# Designing a minibinder for a KTSC domain-containing protein

The target is a KTSC domain-containing protein from Flavobacteriaceae, and the sequence used here may be just one domain of it.

Target sequence: MTRFFKVSILISILTITISCGGKDCNSIDGSFDNYKNAMQVIKSSDFKFSDNCNTGKSSWIYDAEYYSCDGNIGYLIIETKSKNYIHSGVPIEMWNEFKNADSFGKYYNRNLKGRFRLTL

The starting design is a helical minibinder of 93 residues: SLSEKEKKEIMKELKKKFAKVIKELLKKNPKKLKKIKDAEIEDMLYKVINDYEEELEENGIFVEEEEWQKLAEEAAKDGVKLFRKMIKKFLKQ

Here is the predicted structure of the unmutated complex.
């Protein structure tokens, strides 16, 4: 069953101040206190392009996400049981290659690990 | 940089860790492993490799990134061959 985005004709004016996490991604200065802070800032910001991929073929990667302010480069996040891997300045072409890789672990280690480092 | 002795010890330890993981998987679900793709094996082996790198770093051993990537690729290739050999041996028994 297709779910439609529900649009209420009757809009409550009193609810217009609920956007506390929708910061413009252009306000991100690219320096973070730690990885937890980076995760929170990135996930609470509005991006021009955001995406994730099916990680069902991986035994250890639970989610992989991409957030780009300009649609050309962005943050790549890999979530695992033990820790999260966050990379900055990743070209969208590499995100697309990652999504379509036969082995996420192999692609990560060859192309992302030790590169596109987050600034702390 | 790593000495040749240190490289040999790293590769030996990775092979031991691969064998342990493979043995546990064969005990739990050998039917699933009959149809496992090499890419799925590589994905799993890179988790083991990454965990070992973290263990080394916790013990004060830091390997230059490019040097580690070369060792990791060699280990993963050997690990796939080991995985296939162990599955074949298990299914014959």
């Amino acid at each position: 069953m297709t779910r439609f985005f529900k649009v209420s004709i009757l809009i409550s004016i009193l609810t217009i101040t609920i956007s506390c996490g929708g910061k413009d991604c252009n306000s991100i200065d690219g320096s973070f206190d730690n990885y937890k802070n980076a995760m929170q800032v990135i996930k609470s910001s509005d991006f021009k392009f955001s995406d994730n991929c099916n990680t069902g073929k991986s035994s250890w990667i639970y989610d992989a996400e991409y957030y780009s302010c300009d649609g050309n480069i962005g943050y790549l996040i890999i979530e695992t049981k033990s820790k999260n891997y966050i990379h900055s300045g990743v070209p969208i072409e590499m995100w697309n290659e990652f999504k379509n890789a036969d082995s996420f672990g192999k692609y990560y280690n060859r192309n992302l690990k030790g590169r596109f480092r987050l600034t702390l | 940089s790593l000495s040749e002795k240190e490289k040999k010890e790293i590769m030996k330890e990775l092979k031991k860790k691969f064998a342990k993981v493979i043995k546990e998987l064969l005990k739990k679900n050998p039917k699933k492993l009959k149809k496992i793709k090499d890419a799925e094996i590589e994905d799993m082996l890179y988790k083991v490799i990454n965990d070992y790198e973290e263990e080394l770093e916790e013990n004060g051993i830091f390997v230059e990134e490019e040097e580690w990537q070369k060792l990791a690729e060699e280990a993963a290739k050997d690990g796939v061959k080991l995985f296939r050999k162990m599955i074949k041996k298990f299914l014959k028994q």

The target's site combines a helical stretch from Phe104 to Arg110, the strand residue Tyr85, and loops carrying Lys57 to Trp60, Ser82, Lys83, Asp102, Ser103 and Lys113. The binder faces it with helices 3 and 4.

Every structure and binding outcome here comes from prediction, with nothing measured. Each candidate makes one or more binder edits to the parent sequence, meaning the best design up to that point.

## 1. D43F

The binder's Asp43, in helix 3, hydrogen bonds with the target's Ser58 and Trp60, with further bonds involving backbone atoms at Ser59, Ser103 and Gly105. What happens when phenylalanine takes its place?

Result: The edit is computed to be strongly unfavorable, and the parent sequence stays. The binder can no longer be placed reliably on the target. A bulky ring cannot make the carboxylate's hydrogen bonds, which probably anchor the interface.

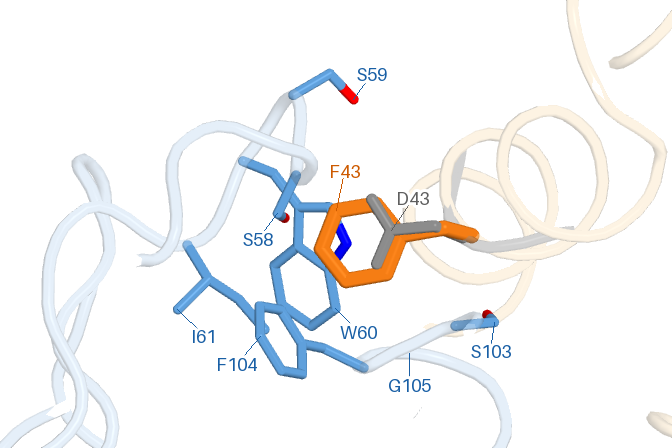
D43F overlaid on the parent's pose near Ser58, Trp60 and Gly105, with the old side chain gray, the new one orange and target residues blue. Only one of the repeated predictions is pictured each time, with dashes for its possible hydrogen bonds; the text follows the consensus of the predictions, so the two can differ.

## 2. W68R/Q69S

In binder helix 4, Trp68 has no consistent target contact, and Gln69 only grazes the target's Asn109 and Arg115. How do arginine and serine fare here?

Result: The modelled interaction gets much stronger, and this candidate becomes the parent sequence. Arg68 hydrogen bonds to the side chain and backbone of the target's Asn109 and rests against its Lys113, while Ser69 just brushes its Arg110. The binder's Glu53 also gains a hydrogen bond to Asn109. Arginine's reach and bond donors offer a plausible explanation, though this pair cannot separate the edits.

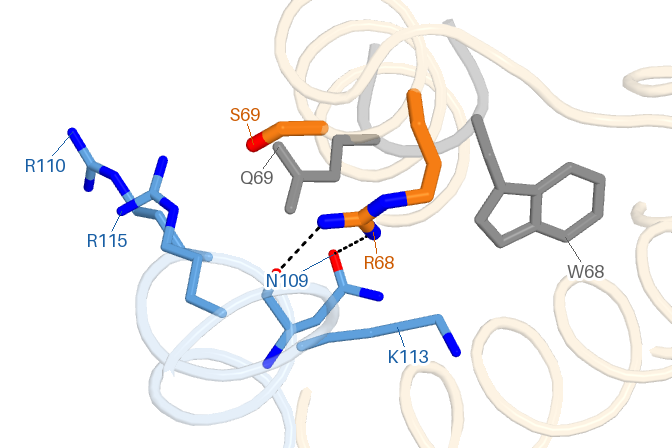
W68R/Q69S beside the target's Asn109, Arg110, Lys113 and Arg115.

## 3. S69L

The binder's Ser69 lies at the edge of contact with the target's Arg110. What does leucine do in its place?

Result: The edit is computed to be favorable and is carried forward. Leu69 settles against Arg110. Arginine has a hydrocarbon stem beneath its charged tip, and a longer side chain can probably cover surface that serine hardly reaches.

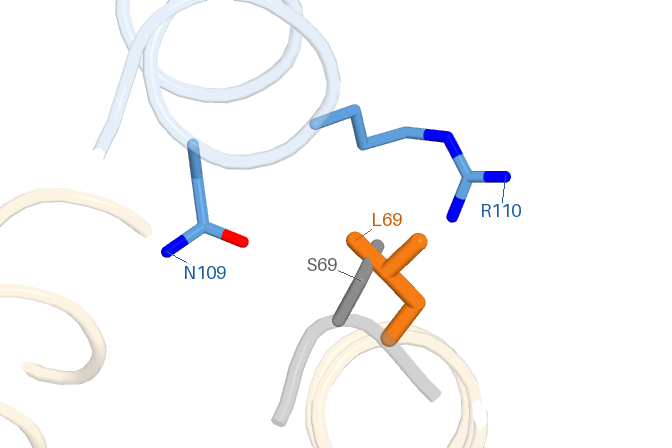
S69L with the target's Asn109 and Arg110.

## 4. K47E

Lys47, in binder helix 3, lies against the target's Trp60. How does reversing its charge play out?

Result: The modelled interaction gets weaker, so Lys47 stays. Glu47 still meets Trp60, but the binder's Asp43 loses its packing with the target's Ser58 and a backbone bond with Trp60, and the binder's Ala39 leaves the target's Asp102. New contacts, including binder Glu54 against target Tyr85, do not compensate. An electron-rich tryptophan ring may simply suit a positive neighbor better.

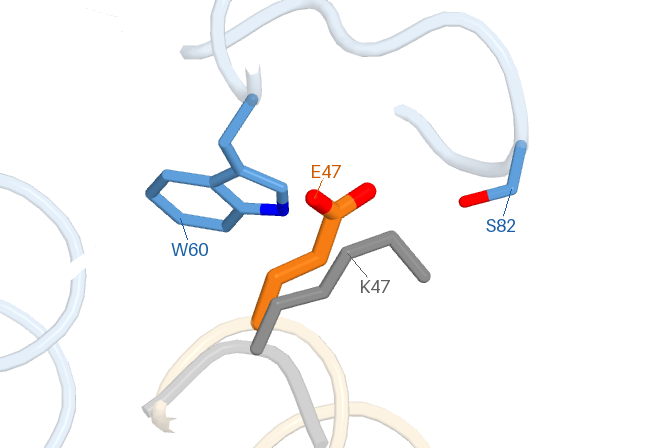
K47E near the target's Trp60 and Ser82.

## 5. L25K/K47E

Leu25, in binder helix 1, makes no lasting target contact. What if it becomes lysine while Lys47, against the target's Trp60, becomes glutamate?

Result: This pair is computed to be unfavorable and is dropped. Lys25 only skims the target's Ser59, and Glu47 remains against Trp60. The binder's Asp51 gains a hydrogen bond to the target's Ser82, but binder Ala39 and Asp43 again lose packing. The pattern resembles K47E alone, suggesting that Lys25 changes little.

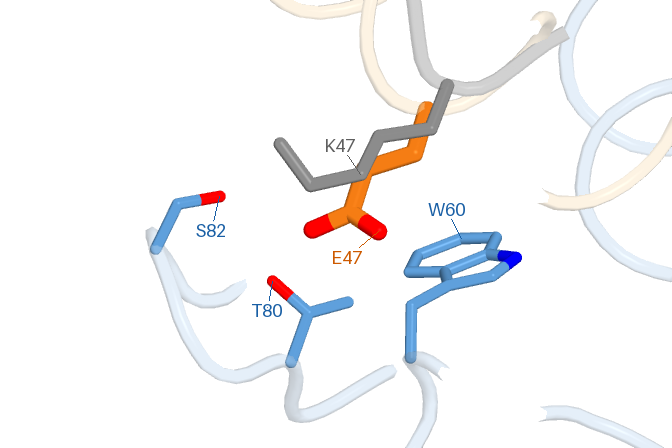
K47E in candidate 5, with the target's Trp60, Thr80 and Ser82.

## 6. K47E/E73I

Glu73, in binder helix 4, forms a salt bridge with the target's Arg110. What follows when it becomes isoleucine and Lys47, beside the target's Trp60, becomes glutamate?

Result: The modelled interaction gets much weaker, and neither edit is kept. Glu47 finds a salt bridge with the target's Lys81, but the binder's Asp43 loses its hydrogen bonds with Trp60. Ile73 touches Arg110 without pairing with its charge. Since the drop exceeds that of K47E alone, losing the Glu73 salt bridge probably adds to the cost.

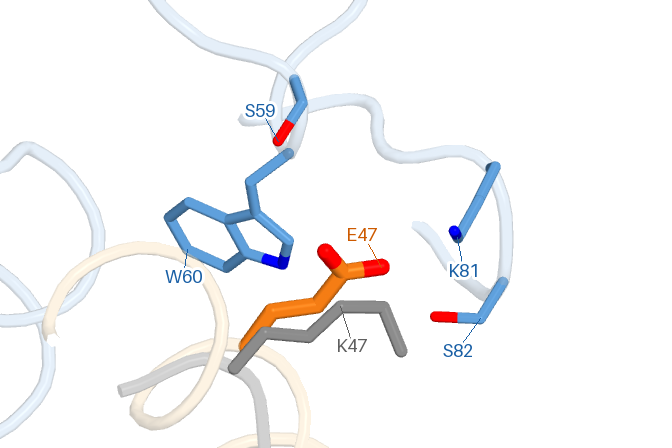
K47E in candidate 6, among the target's Ser59, Trp60, Lys81 and Ser82.

## 7. R68V

The binder's Arg68 hydrogen bonds to the side chain and backbone of the target's Asn109. How does valine compare?

Result: Valine is computed to be strongly unfavorable, so Arg68 remains. Short and nonpolar, Val68 makes no consistent target contact. This single edit supports the inference that arginine drove much of the gain in candidate 2.

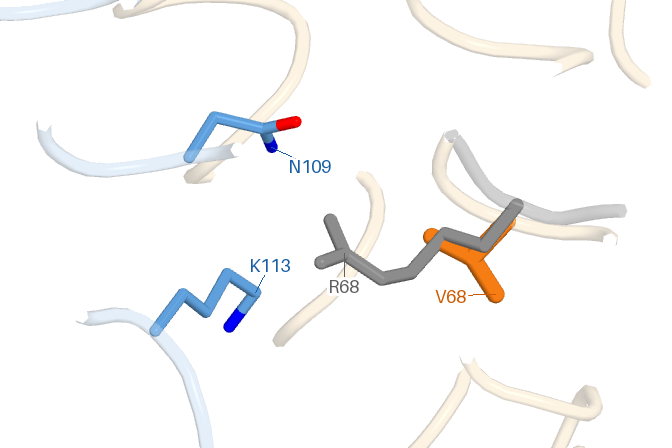
R68V near the target's Asn109 and Lys113.

## 8. Y46D/N50D

In binder helix 3, Tyr46 lies across the target's Gly105, Lys106 and Asn109, while Asn50 touches its Tyr108 and hydrogen bonds to its Lys113. With lysines nearby, what do two aspartates do?

Result: The modelled interaction gets far weaker, with no dependable pose, and the pair is discarded. Removing a broad ring and pushing charges toward an aromatic surface could both be costly, but their shares cannot be separated.

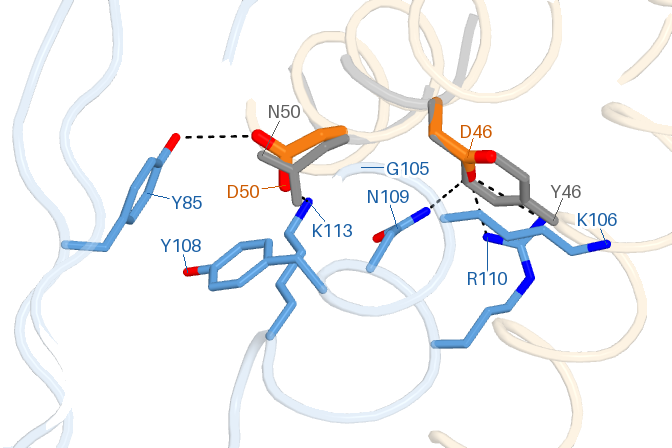
Y46D/N50D with target residues including Gly105, Lys106, Tyr108 and Lys113.

## 9. M44K

Met44, in binder helix 3, lightly touches the target's Ser59 and Trp60. Does lysine make a difference?

Result: The edit is computed to be about neutral, and the parent sequence stands. Lys44 only grazes Ser59, and small gains elsewhere, such as binder Asn50 meeting Trp60, bring no clear benefit. The position seems peripheral enough to accept a charge.

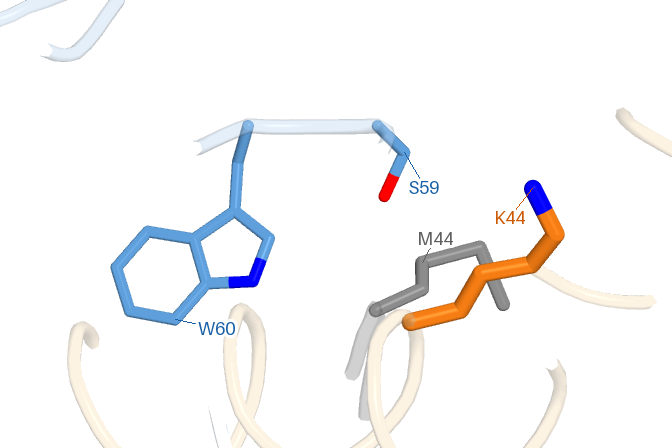
M44K beside the target's Ser59 and Trp60.

## 10. E54D

The binder's Glu54, in helix 3, forms a salt bridge with the target's Lys83. What does a shorter acid do?

Result: The modelled interaction is essentially unchanged, so Glu54 stays. Asp54 pairs with both Lys83 and Lys113 of the target. Flexible lysines can probably adjust to either length, and an added exposed salt bridge may be worth little.

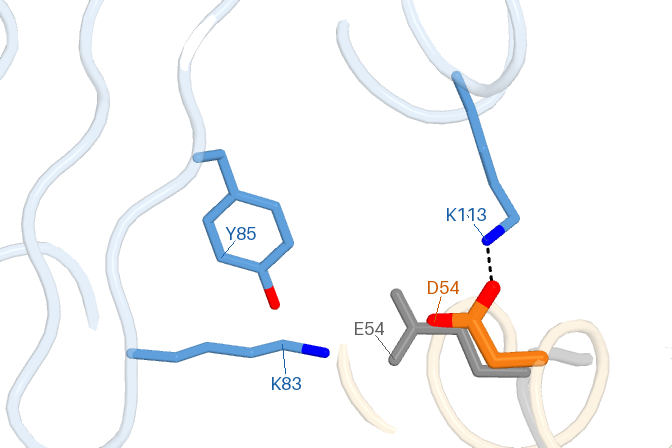
E54D with the target's Lys83, Tyr85 and Lys113.

## 11. E40W

Glu40, in binder helix 3, makes glancing contact with the target's Lys57. What comes of placing tryptophan here?

Result: The computed interaction holds about level, and the edit is not adopted. Trp40 rests against the target's Lys57 and Ser59, while the binder's Asp43 trades one kind of hydrogen bond with target Ser103 for another. The contacts do not explain why the extra packing earns nothing.

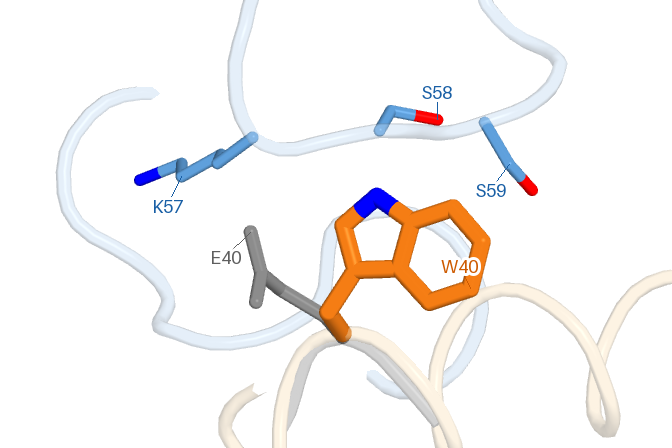
E40W by the target's Lys57, Ser58 and Ser59.

## 12. M44G

The binder's Met44 sits at the margin of the target's Ser59 and Trp60. What if its side chain is removed altogether?

Result: Glycine is computed to make little difference, and the parent sequence is retained. Gly44 keeps faint contact with both residues. Together with M44K, this suggests that the methionine contributes little.

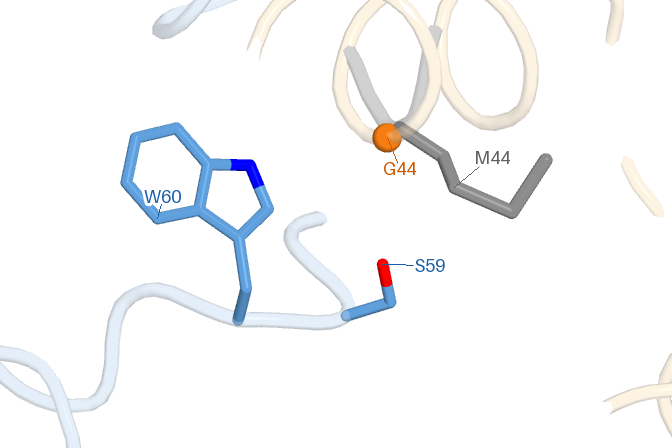
M44G next to the target's Ser59 and Trp60.

## 13. L69F/E73R

Two binder residues meet the target's Arg110: Leu69 by packing and Glu73 by a salt bridge. How do phenylalanine and arginine fare in their places?

Result: The modelled interaction gets weaker, and both edits are set aside. Phe69 preserves the packing, but Arg73 puts a positive charge close to Arg110, and binder Asp43 loses packing with target Ser58. Repulsion is the likelier cause, although the ring's effect is not isolated.

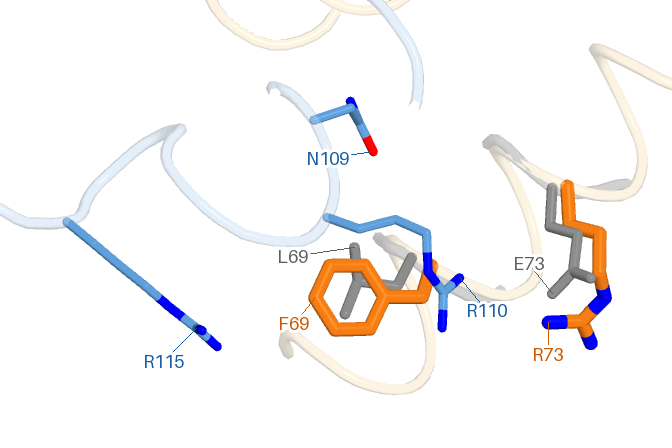
L69F/E73R with the target's Asn109, Arg110 and Arg115.

## 14. M44L/N50L

The binder's Met44 brushes the target's Ser59 and Trp60, and its Asn50 touches target Tyr108 and hydrogen bonds to target Lys113. What happens with leucine at both positions?

Result: The pair is computed to be favorable and becomes the parent sequence. Leu44 remains marginal, whereas Leu50 nestles among the target's Trp60, Tyr85, Tyr108 and Lys113. Binder Glu54 gains a hydrogen bond to Tyr85, and binder Arg68 loses its bond to the side chain of target Asn109. Filling an aromatic hollow with leucine is a plausible reason, given how little other edits at 44 mattered, but N50L is not tested alone.

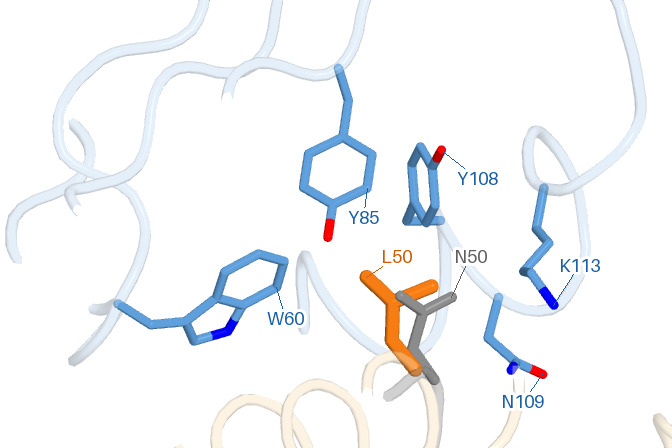
N50L among the target's Trp60, Tyr85, Tyr108 and Lys113.

## 15. Y46F/L50F

The binder's Tyr46 covers the target's Gly105, Lys106 and Asn109, and its Leu50 meets target Trp60, Tyr85, Tyr108 and Lys113. How does phenylalanine do at both?

Result: The modelled interaction gets much weaker, leaving the parent sequence in place. Phe46 keeps the same partners, Phe50 loses Trp60, and binder Glu42 gains a salt bridge with Lys106. A rigid ring may fit poorly at 50, or the hydroxyl at 46 may matter; these modest contact changes do not account for so large a drop.

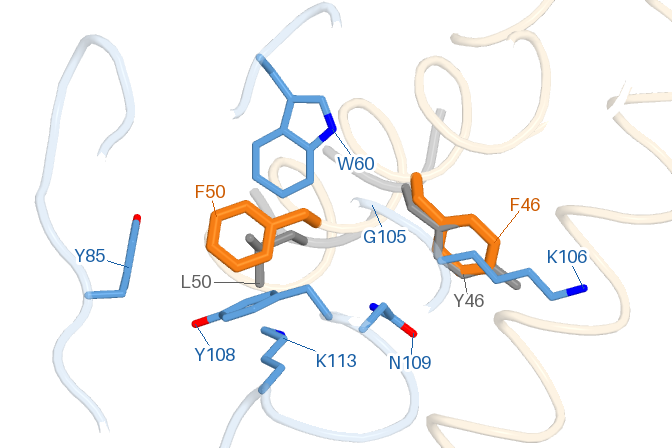
Y46F/L50F with target residues including Trp60, Tyr85, Gly105 and Tyr108.

## 16. L69Q

The binder's Leu69 leans on the target's Arg110. What does a return to glutamine bring?

Result: The edit is computed to be roughly neutral, and Leu69 stays. Gln69 also lies against Arg110 and hydrogen bonds to its backbone. Since leucine outperformed serine and glutamine matches leucine, reach seems more important here than hydrophobicity.

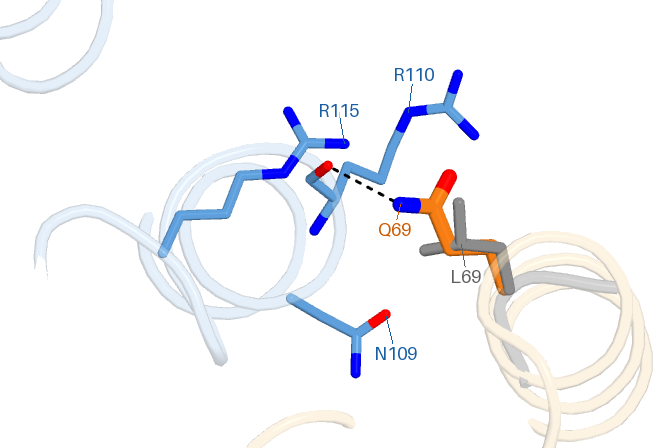
L69Q near the target's Asn109, Arg110 and Arg115.

## 17. K47E/A72G

The binder's Lys47 rests on the target's Trp60, and Ala72, in binder helix 4, grazes the target's Asn109. What do glutamate and glycine do together?

Result: The combination is computed to be unfavorable and is not kept. Glu47 still touches Trp60, while Gly72 has no consistent contact. Binder Arg68 regains its bond to the Asn109 side chain, but binder Glu54 loses its bond to target Tyr85. The decline matches other candidates carrying K47E, so glycine's role is unclear.

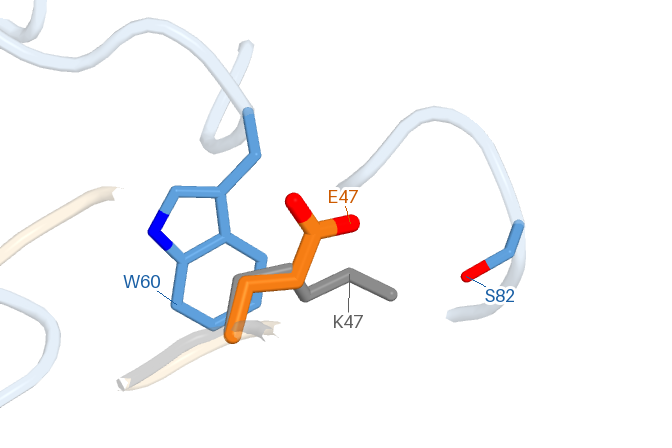
K47E in candidate 17, beside the target's Trp60 and Ser82.

## The final design

The best design overall is candidate 14: SLSEKEKKEIMKELKKKFAKVIKELLKKNPKKLKKIKDAEIEDLLYKVILDYEEELEENGIFVEEEERLKLAEEAAKDGVKLFRKMIKKFLKQ

It carries M44L/N50L/W68R/Q69L relative to the start. Its modelled interaction is much stronger than the starting design's, and its interface is predicted with confidence.

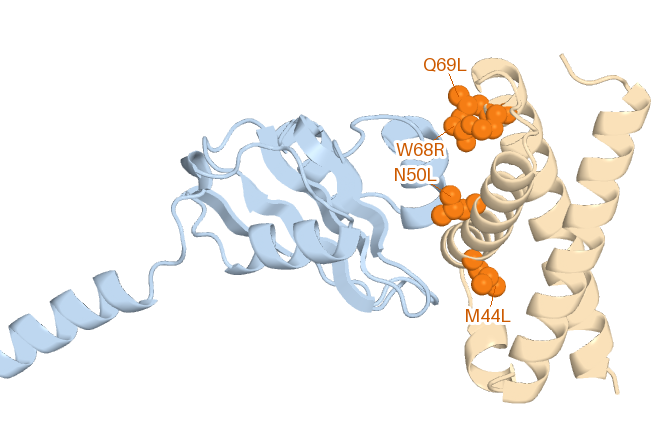
The final complex, with the target pale blue, the binder pale orange and side chains that differ from the start as orange spheres.

## What this target wants

On binder helix 3, the predictions favor Asp43 for hydrogen bonding around the target's Ser58 and Trp60, Tyr46 across the target's helix, and Lys47 against Trp60. At 50 they favor leucine among the target's aromatic rings, though that evidence comes from paired edits. Acids at binder positions 53, 54 and 57 pair with the target's Lys83 and Lys113, and either acid serves at 54.

On helix 4, they favor Arg68 reaching the target's Asn109, leucine or glutamine at 69 to meet its Arg110, and Glu73 to complement that arginine's charge. Binder positions 40 and 44 appear tolerant.

The predictions disfavor phenylalanine at 43, glutamate at 47, a short nonpolar residue at 68, and paired aspartates or phenylalanines at 46 and 50. Giving up the acid at 73 also looks costly, although it was only tried alongside other edits.